Scientist: The target is the bacterial PhnB protein: MNTIELDMIVTDSLVALRTYRSVFDVAVIQETSFDPGLNEAVFSIYGLTIHLLDENPDYQLAAPKENQIFPFWINVTVSDINITFNKALNSGFTEIQPITNIPDFGVSNAVLQDPFGYQWMLHEVHEEKSPEELEKMMKETFKG

The starting antibody Fv, numbered sequentially along each chain, with H: and L: marking heavy and light residues and target residues unprefixed, is: VH: QVQLQESGPGLVAPSQSLSITCTVSGFSLTLYSVNWVRQPPGKGLEWLGMILSRGPTYYNSALKSRLSISKDNSKSQVFLKMNSLHTDDTARYYCARTQYYSLLYWGQGTTLTVSS VL: DIVLTQSPASLSASVGETVTITCRASGNIKHYLAWYQQKQGKSPQLLVYYAFLLNDGVPSRFSGSGSGTQYSLKINSLQPEDFGSYYCQHLYKYTATFGGGTKLEIK

Predicted complex (target, then binder):
């Protein structure tokens, strides 16, 4: 069976694992227990497997630089955006976009940056809208 | 079971040298860094230096000229040497293992008294 | 070199009270800050690492917070076993430093 997983290079993979576990419901699959630079941690978050790797110049593993801009978010649908957002702020995440309710689309969104430099979009669905209904609303929004 | 145990001479005269041994068990020195920390009587903790799992050593800049840290991986021992002792070097000396960029496991410490 | 300024130097409190100890760094330490508890005559014990992560076995009444240069340790509902000395510490890669300590005494 084909699958897809995400590798993220961070300053300390064991610290990152515990940081994400304090914010999200994760299942730890495996982790090493060595000096920084030598560790790897693997966990599952809402069906996605993520591999955390320590930065290590000897193996050309580089964590994000300060102020590095990534052209993607890790988008996570959560049951209660207020709870998850507050847990994230208490766990070293910084706010990029505040919780924004968009009633016409039936959702609330937020964007946060984690302490390791990766960005997360938090998404809560209050009312499911069909693709046709969403397209109609988008057309009305853009009329001007 | 991770353990660290310090052993040293207890009493040393001023101007002489100190040698303290940290004997470790339950982990390999090839995989973990070890730190030295001291605490003068009634005072706070002072970091002295560390030896990385791979061998490089780093020291408190204020004490660097007098300190030397080495290890013997096969004997599970880390060594602290300090030269030109003063009475101000009287303290309890600890070794501690790094985890999470923190000092997770500590020895019980050994007391050094420097007096004439 | 990073310097940590810990306050207060001493603090008296009663069982059941909530206390906060602060640690200010001379530069941005990016959450690489640990908190230790030390009982009289004993080795320090790690309470918090990476500013907000609790070490295994540490009661949930302890919590760490902060970012940049400003960090805090909070102890809710003090218990008799919480009295002792507390130290903050910065360690990253090749250097470390401790704060001056806070002595927490029973009132």
């Amino acid at each position: 069976m084909n699958t897809i997983e995400l590798d993220m290079i961070v300053t300390d993979s064991l610290v990152a694992l515990r940081t994400y576990r304090s914010v999200f419901d994760v299942a730890v699959i495996q982790e090493t227990s060595f000096d920084p630079g030598l560790n790897e941690a693997v966990f599952s978050i809402y069906g996605l497997t993520i591999h955390l790797l320590d930065e290590n110049p000897d193996y050309q593993l580089a964590a994000p630089k300060e102020n590095q801009i990534f052209p993607f978010w890790i988008n996570v649908t959560v049951s209660d955006i207020n709870i998850t957002f507050n847990k994230a702020l208490n766990s070293g995440f910084t706010e990029i976009q505040p919780i924004t309710n968009i009633p016409d689309f039936g959702v609330s969104n937020a964007v946060l940056q984690d302490p390791f430099g990766y960005q997360w979009m938090l998404h809560e669905v209050h009312e499911e809208k069909s693709p046709e209904e969403l397209e109609k609303m988008m057309k009305e929004t853009f009329k001007g | 079971q991770v353990q660290l145990q310090e052993s040293g001479p207890g009493l040393v005269a001023p101007s002489q040298s100190l040698s303290i041994t940290c004997t470790v068990s339950g982990f390999s020195l090839t995989l973990y860094s070890v730190n030295w920390v001291r605490q003068p009587p009634g005072k706070g903790l002072e970091w002295l230096g560390m030896i990385l799992s791979r061998g490089p050593t780093y020291y408190n800049s204020a004490l660097k000229s007098r300190l030397s840290i080495s290890k013997d991986n096969s004997k599970s021992q880390v060594f602290l040497k300090m030269n030109s002792l003063h009475t101000d070097d009287t303290a309890r000396y600890y070794c501690a293992r790094t985890q999470y960029y923190s000092l997770l496991y500590w020895g019980q410490g050994t007391t050094l008294t420097v007096s004439s | 070199d990073i310097v940590l300024t810990q306050s207060p130097a001493s603090l008296s409190a009663s069982v059941g009270e909530t206390v906060t100890i602060t640690c200010r760094a001379s530069g941005n330490i990016k959450h690489y800050l640990a908190w230790y508890q030390q009982k009289q005559g004993k080795s320090p014990q790690l309470l918090v690492y990476y500013a907000f992560l609790l070490n295994d076995g540490v009661p949930s009444r302890f919590s760490g917070s902060g970012s940049g240069t400003q960090y805090s340790l909070k102890i809710n509902s003090l218990q008799p076993e919480d009295f002792g000395s507390y130290y903050c510490q910065h360690l990253y890669k090749y250097t470390a430093t401790f704060g001056g300590g806070t002595k927490l005494e029973i009132k």

Colleague: Nothing here is measured; the structures and all effects on binding are a model's predictions.

Scientist: What does Y to L at position H:100 do?

Colleague: The tyrosine lies against L14, V15 and R18 on a target helix and hydrogen-bonds to R18. The predicted effect is strongly negative. The model cannot place the variant reliably, probably because leucine supplies neither the broad ring nor the hydroxyl.

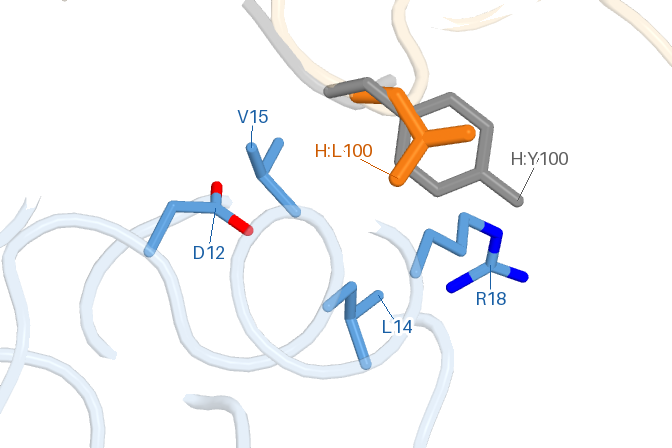
Y to L at H:100 near D12, L14, V15 and R18, with the old side chain gray, the new orange and target residues blue. Each close-up shows one of several predicted models, with close polar atoms joined by dashes; the text follows the consensus of the predictions, so the two can differ.

Scientist: And S to K at position H:53, where serine touches and hydrogen-bonds to D35?

Colleague: Predicted binding is greatly reduced, and no dependable pose emerges. Lysine complements the charge of D35, but may be too long for this spot.

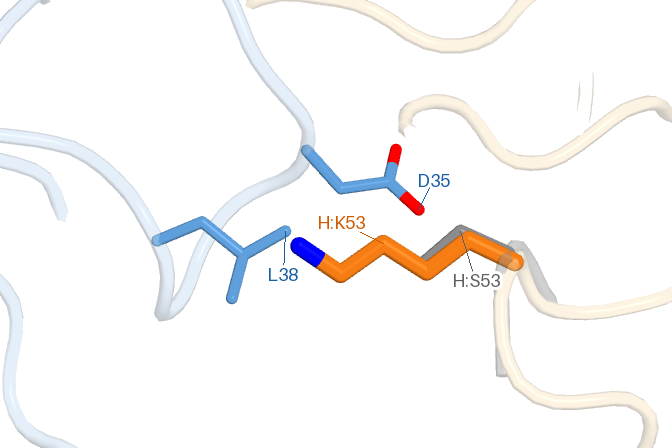
S to K at H:53 near D35 and L38, with the variant laid onto the incumbent's pose.

Scientist: H:Q99 only grazes L14, S33 and F34. What about Q to V there?

Colleague: That is computed to be unfavorable. Valine makes no lasting target contact, perhaps lacking glutamine's reach and polar tip.

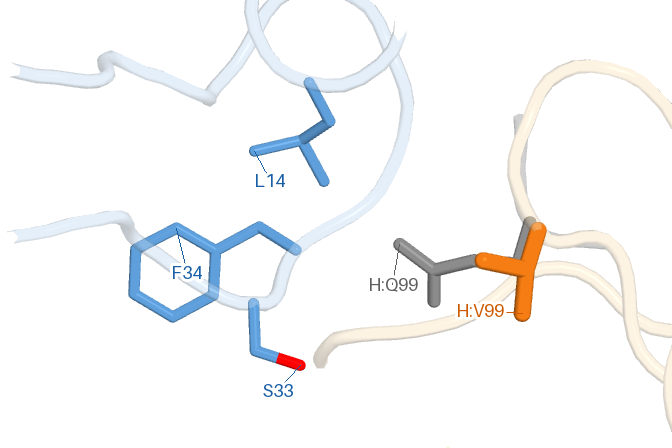
Q to V at H:99, beside L14, S33 and F34.

Scientist: Suppose Y to S at position H:101 comes with F to L at position L:52.

Colleague: The tyrosine rests on D12 and P36, the phenylalanine on T19, S91 and G92. This variant is far less likely to bind, by the model, and its placement is uncertain. Losing either ring could be responsible.

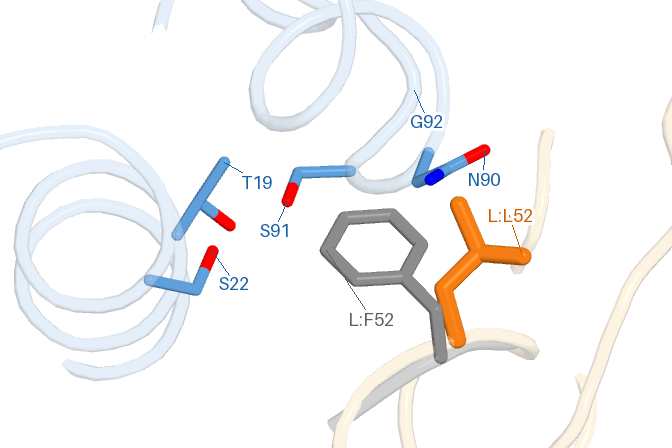
F to L at L:52, with T19, S22, N90, S91 and G92.

Scientist: What about L to R at position H:52, where leucine has no consistent target contact?

Colleague: The modelled interface improves, and this variant becomes the incumbent. Arginine forms a salt bridge with D35 and a hydrogen bond to the P36 backbone, apparently giving an idle position the reach and charge to engage this loop.

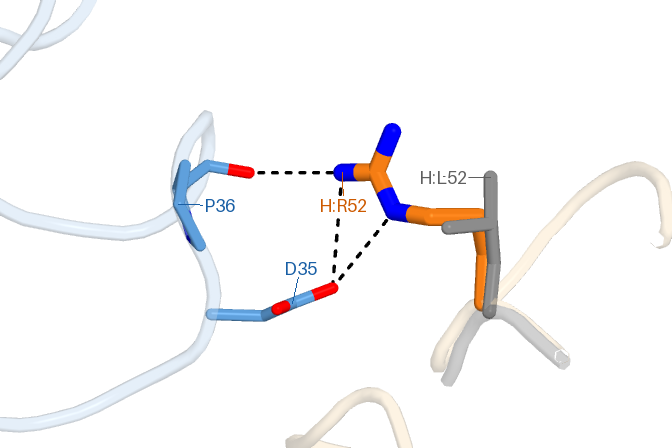
L to R at H:52, beside D35 and P36.

Scientist: And F to N at position L:52, the ring against T19, S91 and G92?

Colleague: The predicted effect is strongly negative, leaving no trustworthy pose. A small polar amide probably cannot cover the surface that the ring does.

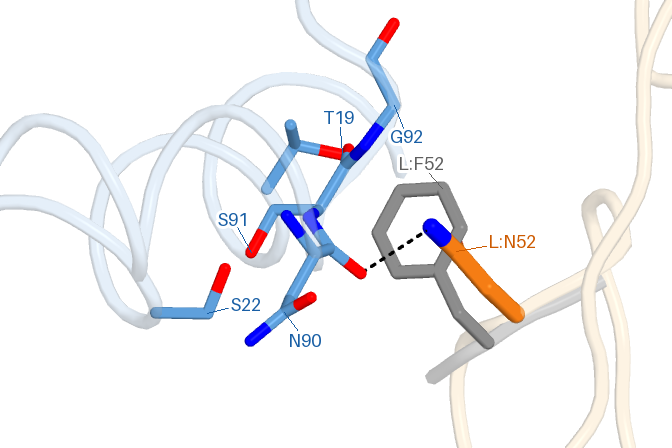
F to N at L:52, with T19, S22, N90, S91 and G92.

Scientist: How does Y to W at position L:50 fare?

Colleague: The tyrosine occupies a hydrophobic patch formed by V15, P115 and F116. Predicted binding is reduced. Tryptophan keeps V15 and F116 but loses P115, although H:T98 now meets P36. The larger ring seems to fit the patch less well.

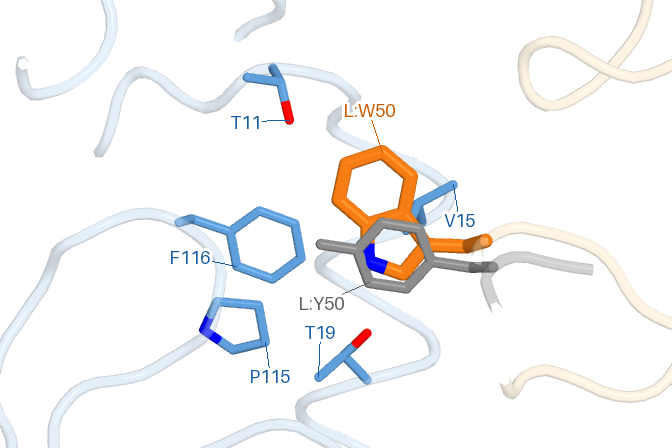
Y to W at L:50, among T11, V15, T19, P115 and F116.

Scientist: H:Y32 lies against S33 and F34 and hydrogen-bonds to the S33 backbone. What follows from Y to N there?

Colleague: The replacement is computed to be favorable and is carried forward. Asparagine keeps the hydrogen bond without the packing, while H:S53 adds a backbone hydrogen bond to D35 and H:Q99 settles against S33. A smaller side chain may let its neighbors approach the target loop.

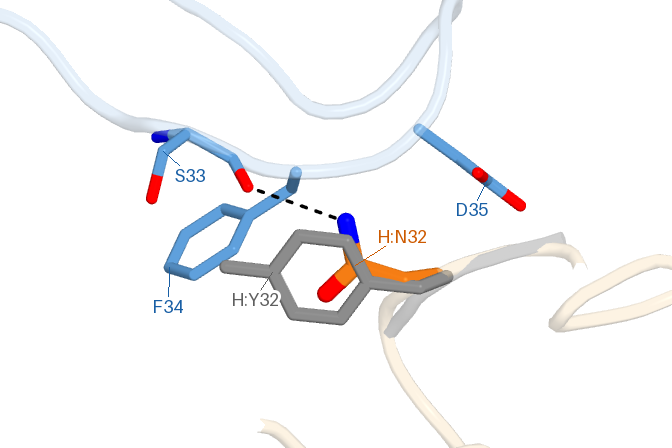
Y to N at H:32, beside S33, F34 and D35.

Scientist: What about Y to K at position L:50, on the patch of V15, P115 and F116?

Colleague: The modelled interface deteriorates sharply. Lysine retains only V15. Nearby, L:Y49 loses its hydrogen bond to R18, L:F52 leaves T19 and L:L53 leaves V15. A flexible, charged chain on this nonpolar patch likely unsettles the whole binder loop.

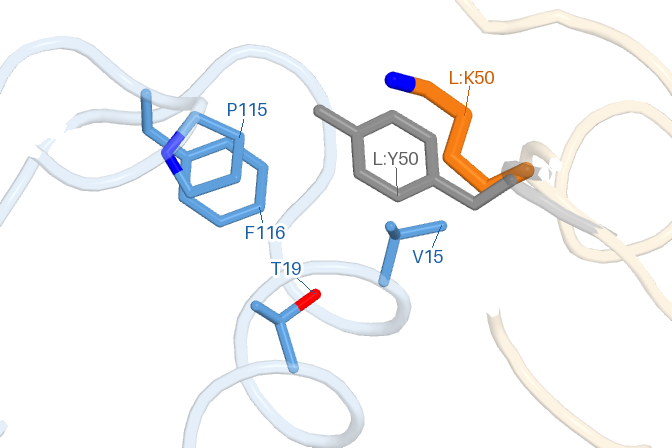
Y to K at L:50, among V15, T19, P115 and F116.

Scientist: And Y to Q at position L:49?

Colleague: This framework tyrosine presses against V15 and R18 and hydrogen-bonds to R18. Predicted binding is greatly reduced. Glutamine just brushes R18, L:L53 loses V15, and H:Q99 loses its contact with S33 and its hydrogen bond to the F34 backbone. A new salt bridge from L:D56 to R18 does not compensate, suggesting that the helix needs aromatic cover.

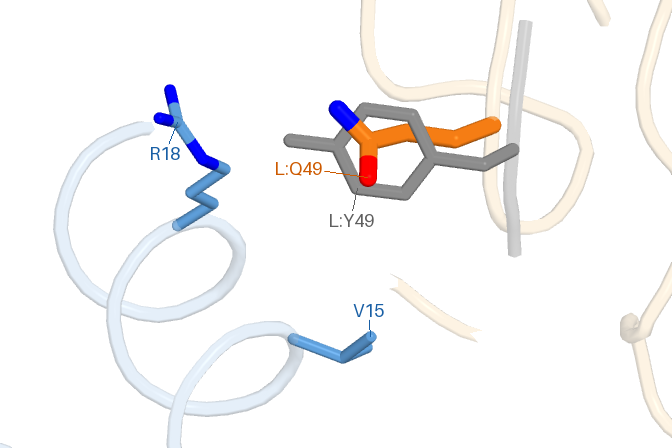
Y to Q at L:49, beside V15 and R18.

Scientist: H:L31 touches F34 and shares a backbone-to-backbone hydrogen bond with D35. What does L to I do there?

Colleague: Predicted binding is essentially unchanged, so leucine stays. Isoleucine preserves both interactions, presumably because it is similarly hydrophobic and the hydrogen bond involves no side chain.

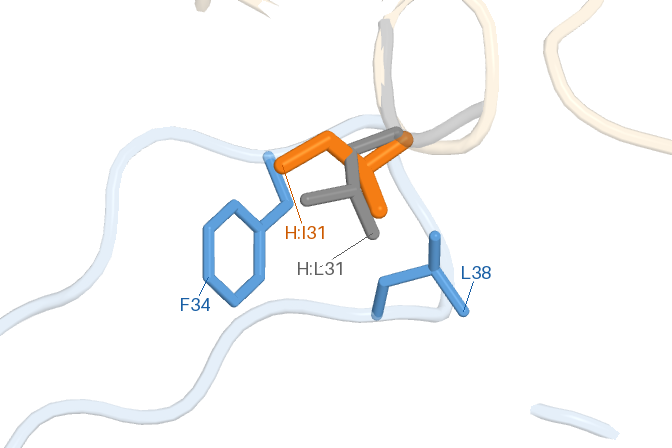
L to I at H:31, near F34 and L38.

Scientist: Consider N to R at position H:32 together with H to N at position L:31.

Colleague: The asparagine bonds to the S33 backbone, and the histidine only skims G92 and P115. The pair is computed to be highly unfavorable. Arginine keeps that bond, adds another to S33 and lies against S33 and F34, while L:N31 has no stable contact. H:Q99 loses its hold on S33 and F34. Crowding by arginine is plausible, but the two replacements cannot be separated.

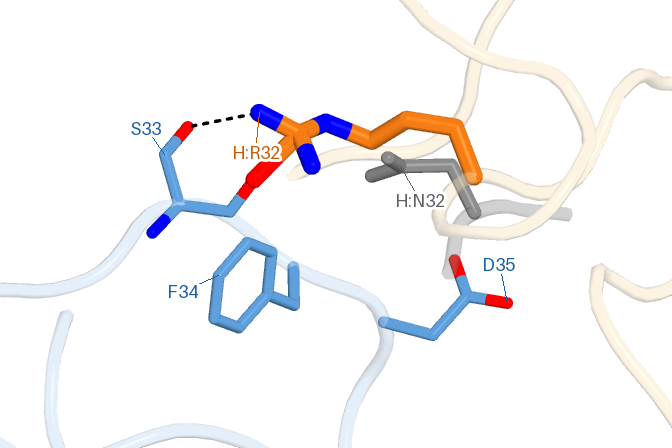
N to R at H:32, beside S33, F34 and D35.

Scientist: What about T to D at position H:98 with Y to F at position L:50?

Colleague: The threonine has no persistent contact, and the tyrosine covers V15, P115 and F116. The predicted effect is positive, and both replacements enter the incumbent. Phenylalanine covers the same residues, aspartate meets P36, and L:Y32 gains packing against T11 and D12. However, the aspartate sits near the like-charged D35, H:Q99 loses S33 and F34, and L:L53 loses V15. These mixed contacts do not clearly explain the gain, and neither replacement can take sole credit.

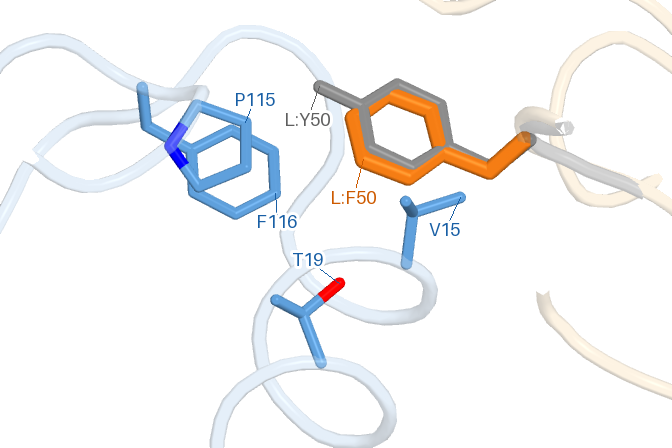
Y to F at L:50, among V15, T19, P115 and F116.

Scientist: And S to V at position H:53 with L to G at position L:53?

Colleague: The serine hydrogen-bonds to D35 through both backbone and side chain, and the leucine leans on R18. By the model, this variant is much less likely to bind. Valine touches D35 and L38 without those bonds, and glycine makes no steady contact. H:R97 loses its bond to the S33 backbone and L:Y32 its packing on T11 and D12, though H:Q99 regains the F34 backbone. The missing hydroxyl, the missing leucine or both may be to blame.

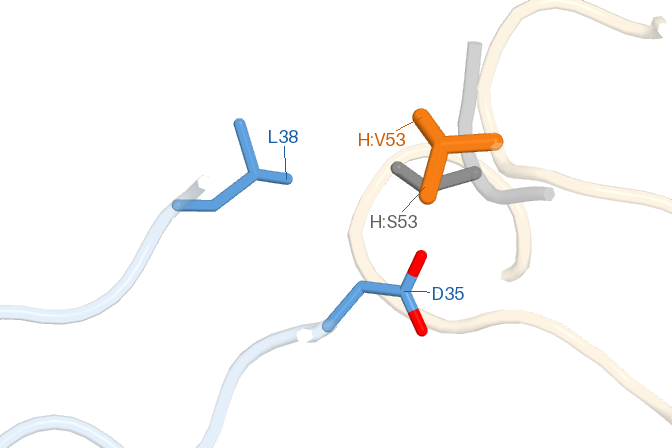
S to V at H:53, near D35 and L38.

Scientist: How about N to H at position H:32 plus R to S at position H:54?

Colleague: The asparagine bonds to the S33 backbone, while the arginine scarcely reaches L38 and Y59. The predicted effect is roughly neutral, and the incumbent stands. Histidine keeps the bond and touches F34, while serine has no regular partner. H:Q99 gains a bond to the F34 backbone as H:R97 loses its bond to S33. Both replacements may be tolerated, or their effects may cancel.

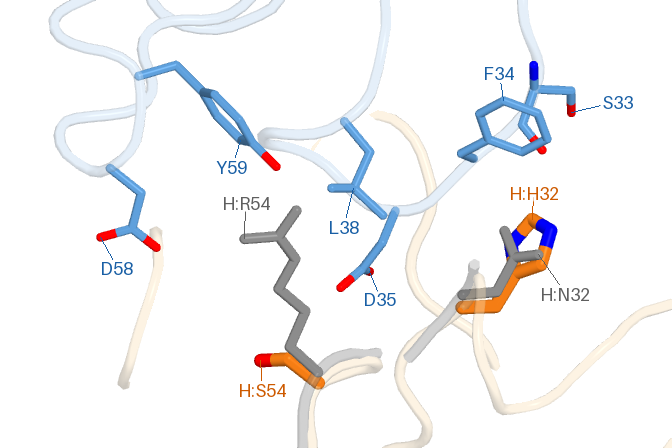
N to H at H:32 and R to S at H:54, with S33, F34, D35, L38, D58 and Y59.

Scientist: L:Y32 hydrogen-bonds to T11 and rests on T11 and D12. What happens with Y to F?

Colleague: Predicted binding is about the same, and tyrosine is retained. Phenylalanine keeps only the packing against T11, while H:R97 and H:Q99 gain hydrogen bonds to S33. The hydroxyl appears dispensable, or those gains offset its loss.

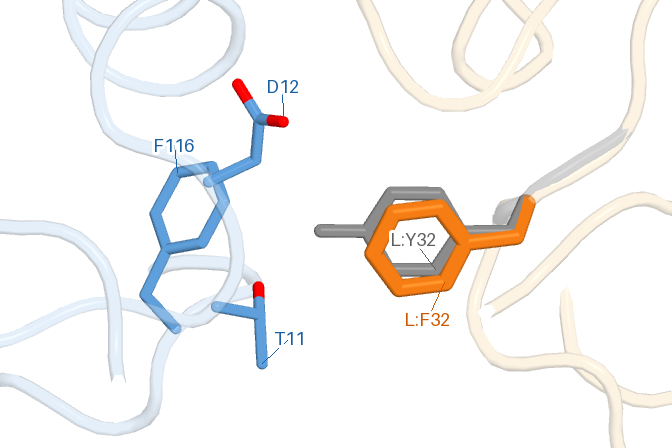
Y to F at L:32, near T11, D12 and F116.

Scientist: And Y to F at position L:92, where tyrosine touches T11 and hydrogen-bonds to E55?

Colleague: The variant is about as likely to bind, by the model, so it is not adopted. The ring stays on T11, the E55 bond disappears, and L:Y32 slips off D12. That bond probably contributes little.

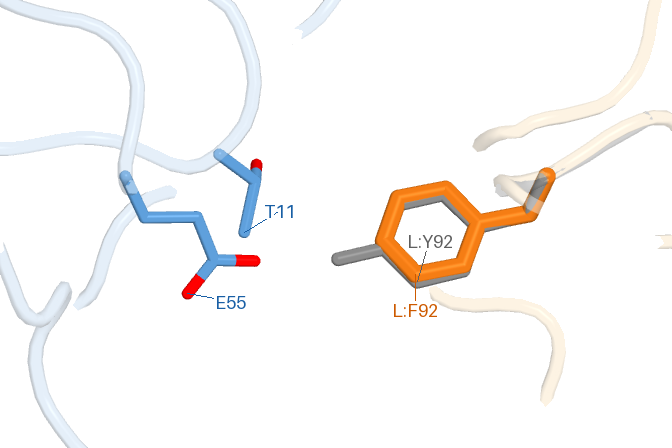
Y to F at L:92, beside T11 and E55.

Scientist: Which design is best overall?

Colleague: The incumbent, whose predicted binding is greatly improved over the start, with a confidently modelled interface. It carries L to R at H:52, Y to N at H:32, T to D at H:98 and Y to F at L:50: VH: QVQLQESGPGLVAPSQSLSITCTVSGFSLTLNSVNWVRQPPGKGLEWLGMIRSRGPTYYNSALKSRLSISKDNSKSQVFLKMNSLHTDDTARYYCARDQYYSLLYWGQGTTLTVSS VL: DIVLTQSPASLSASVGETVTITCRASGNIKHYLAWYQQKQGKSPQLLVYFAFLLNDGVPSRFSGSGSGTQYSLKINSLQPEDFGSYYCQHLYKYTATFGGGTKLEIK

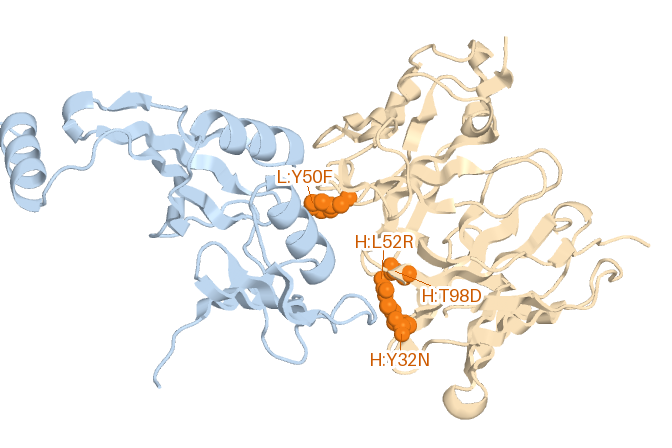
The final complex, with the target pale blue, the binder pale orange and side chains that differ from the start as orange spheres.

Scientist: What does this target want from a binder?

Colleague: The predictions favor aromatic cover over the helix bearing V15, R18 and T19: tyrosines at H:100 and L:49, phenylalanine at L:52, and phenylalanine or tyrosine at L:50, reaching P115 and F116. They disfavor leucine at H:100, amides at L:49 or L:52, and tryptophan or especially lysine at L:50.

Along the target loop from S33 to P36, they favor close polar contacts. D35 is held by H:S33, H:S53 and arginine at H:52, with a compact hydrogen-bonding residue at H:32 and leucine or isoleucine at H:31 against F34. Positive charge needs the right placement: arginine helps at H:52, whereas lysine at H:53 is best avoided, as is valine at H:99. Aspartate at H:98 has support only alongside phenylalanine at L:50. The rings at L:32 and L:92 both meet T11, and either can lose its hydroxyl at little predicted cost.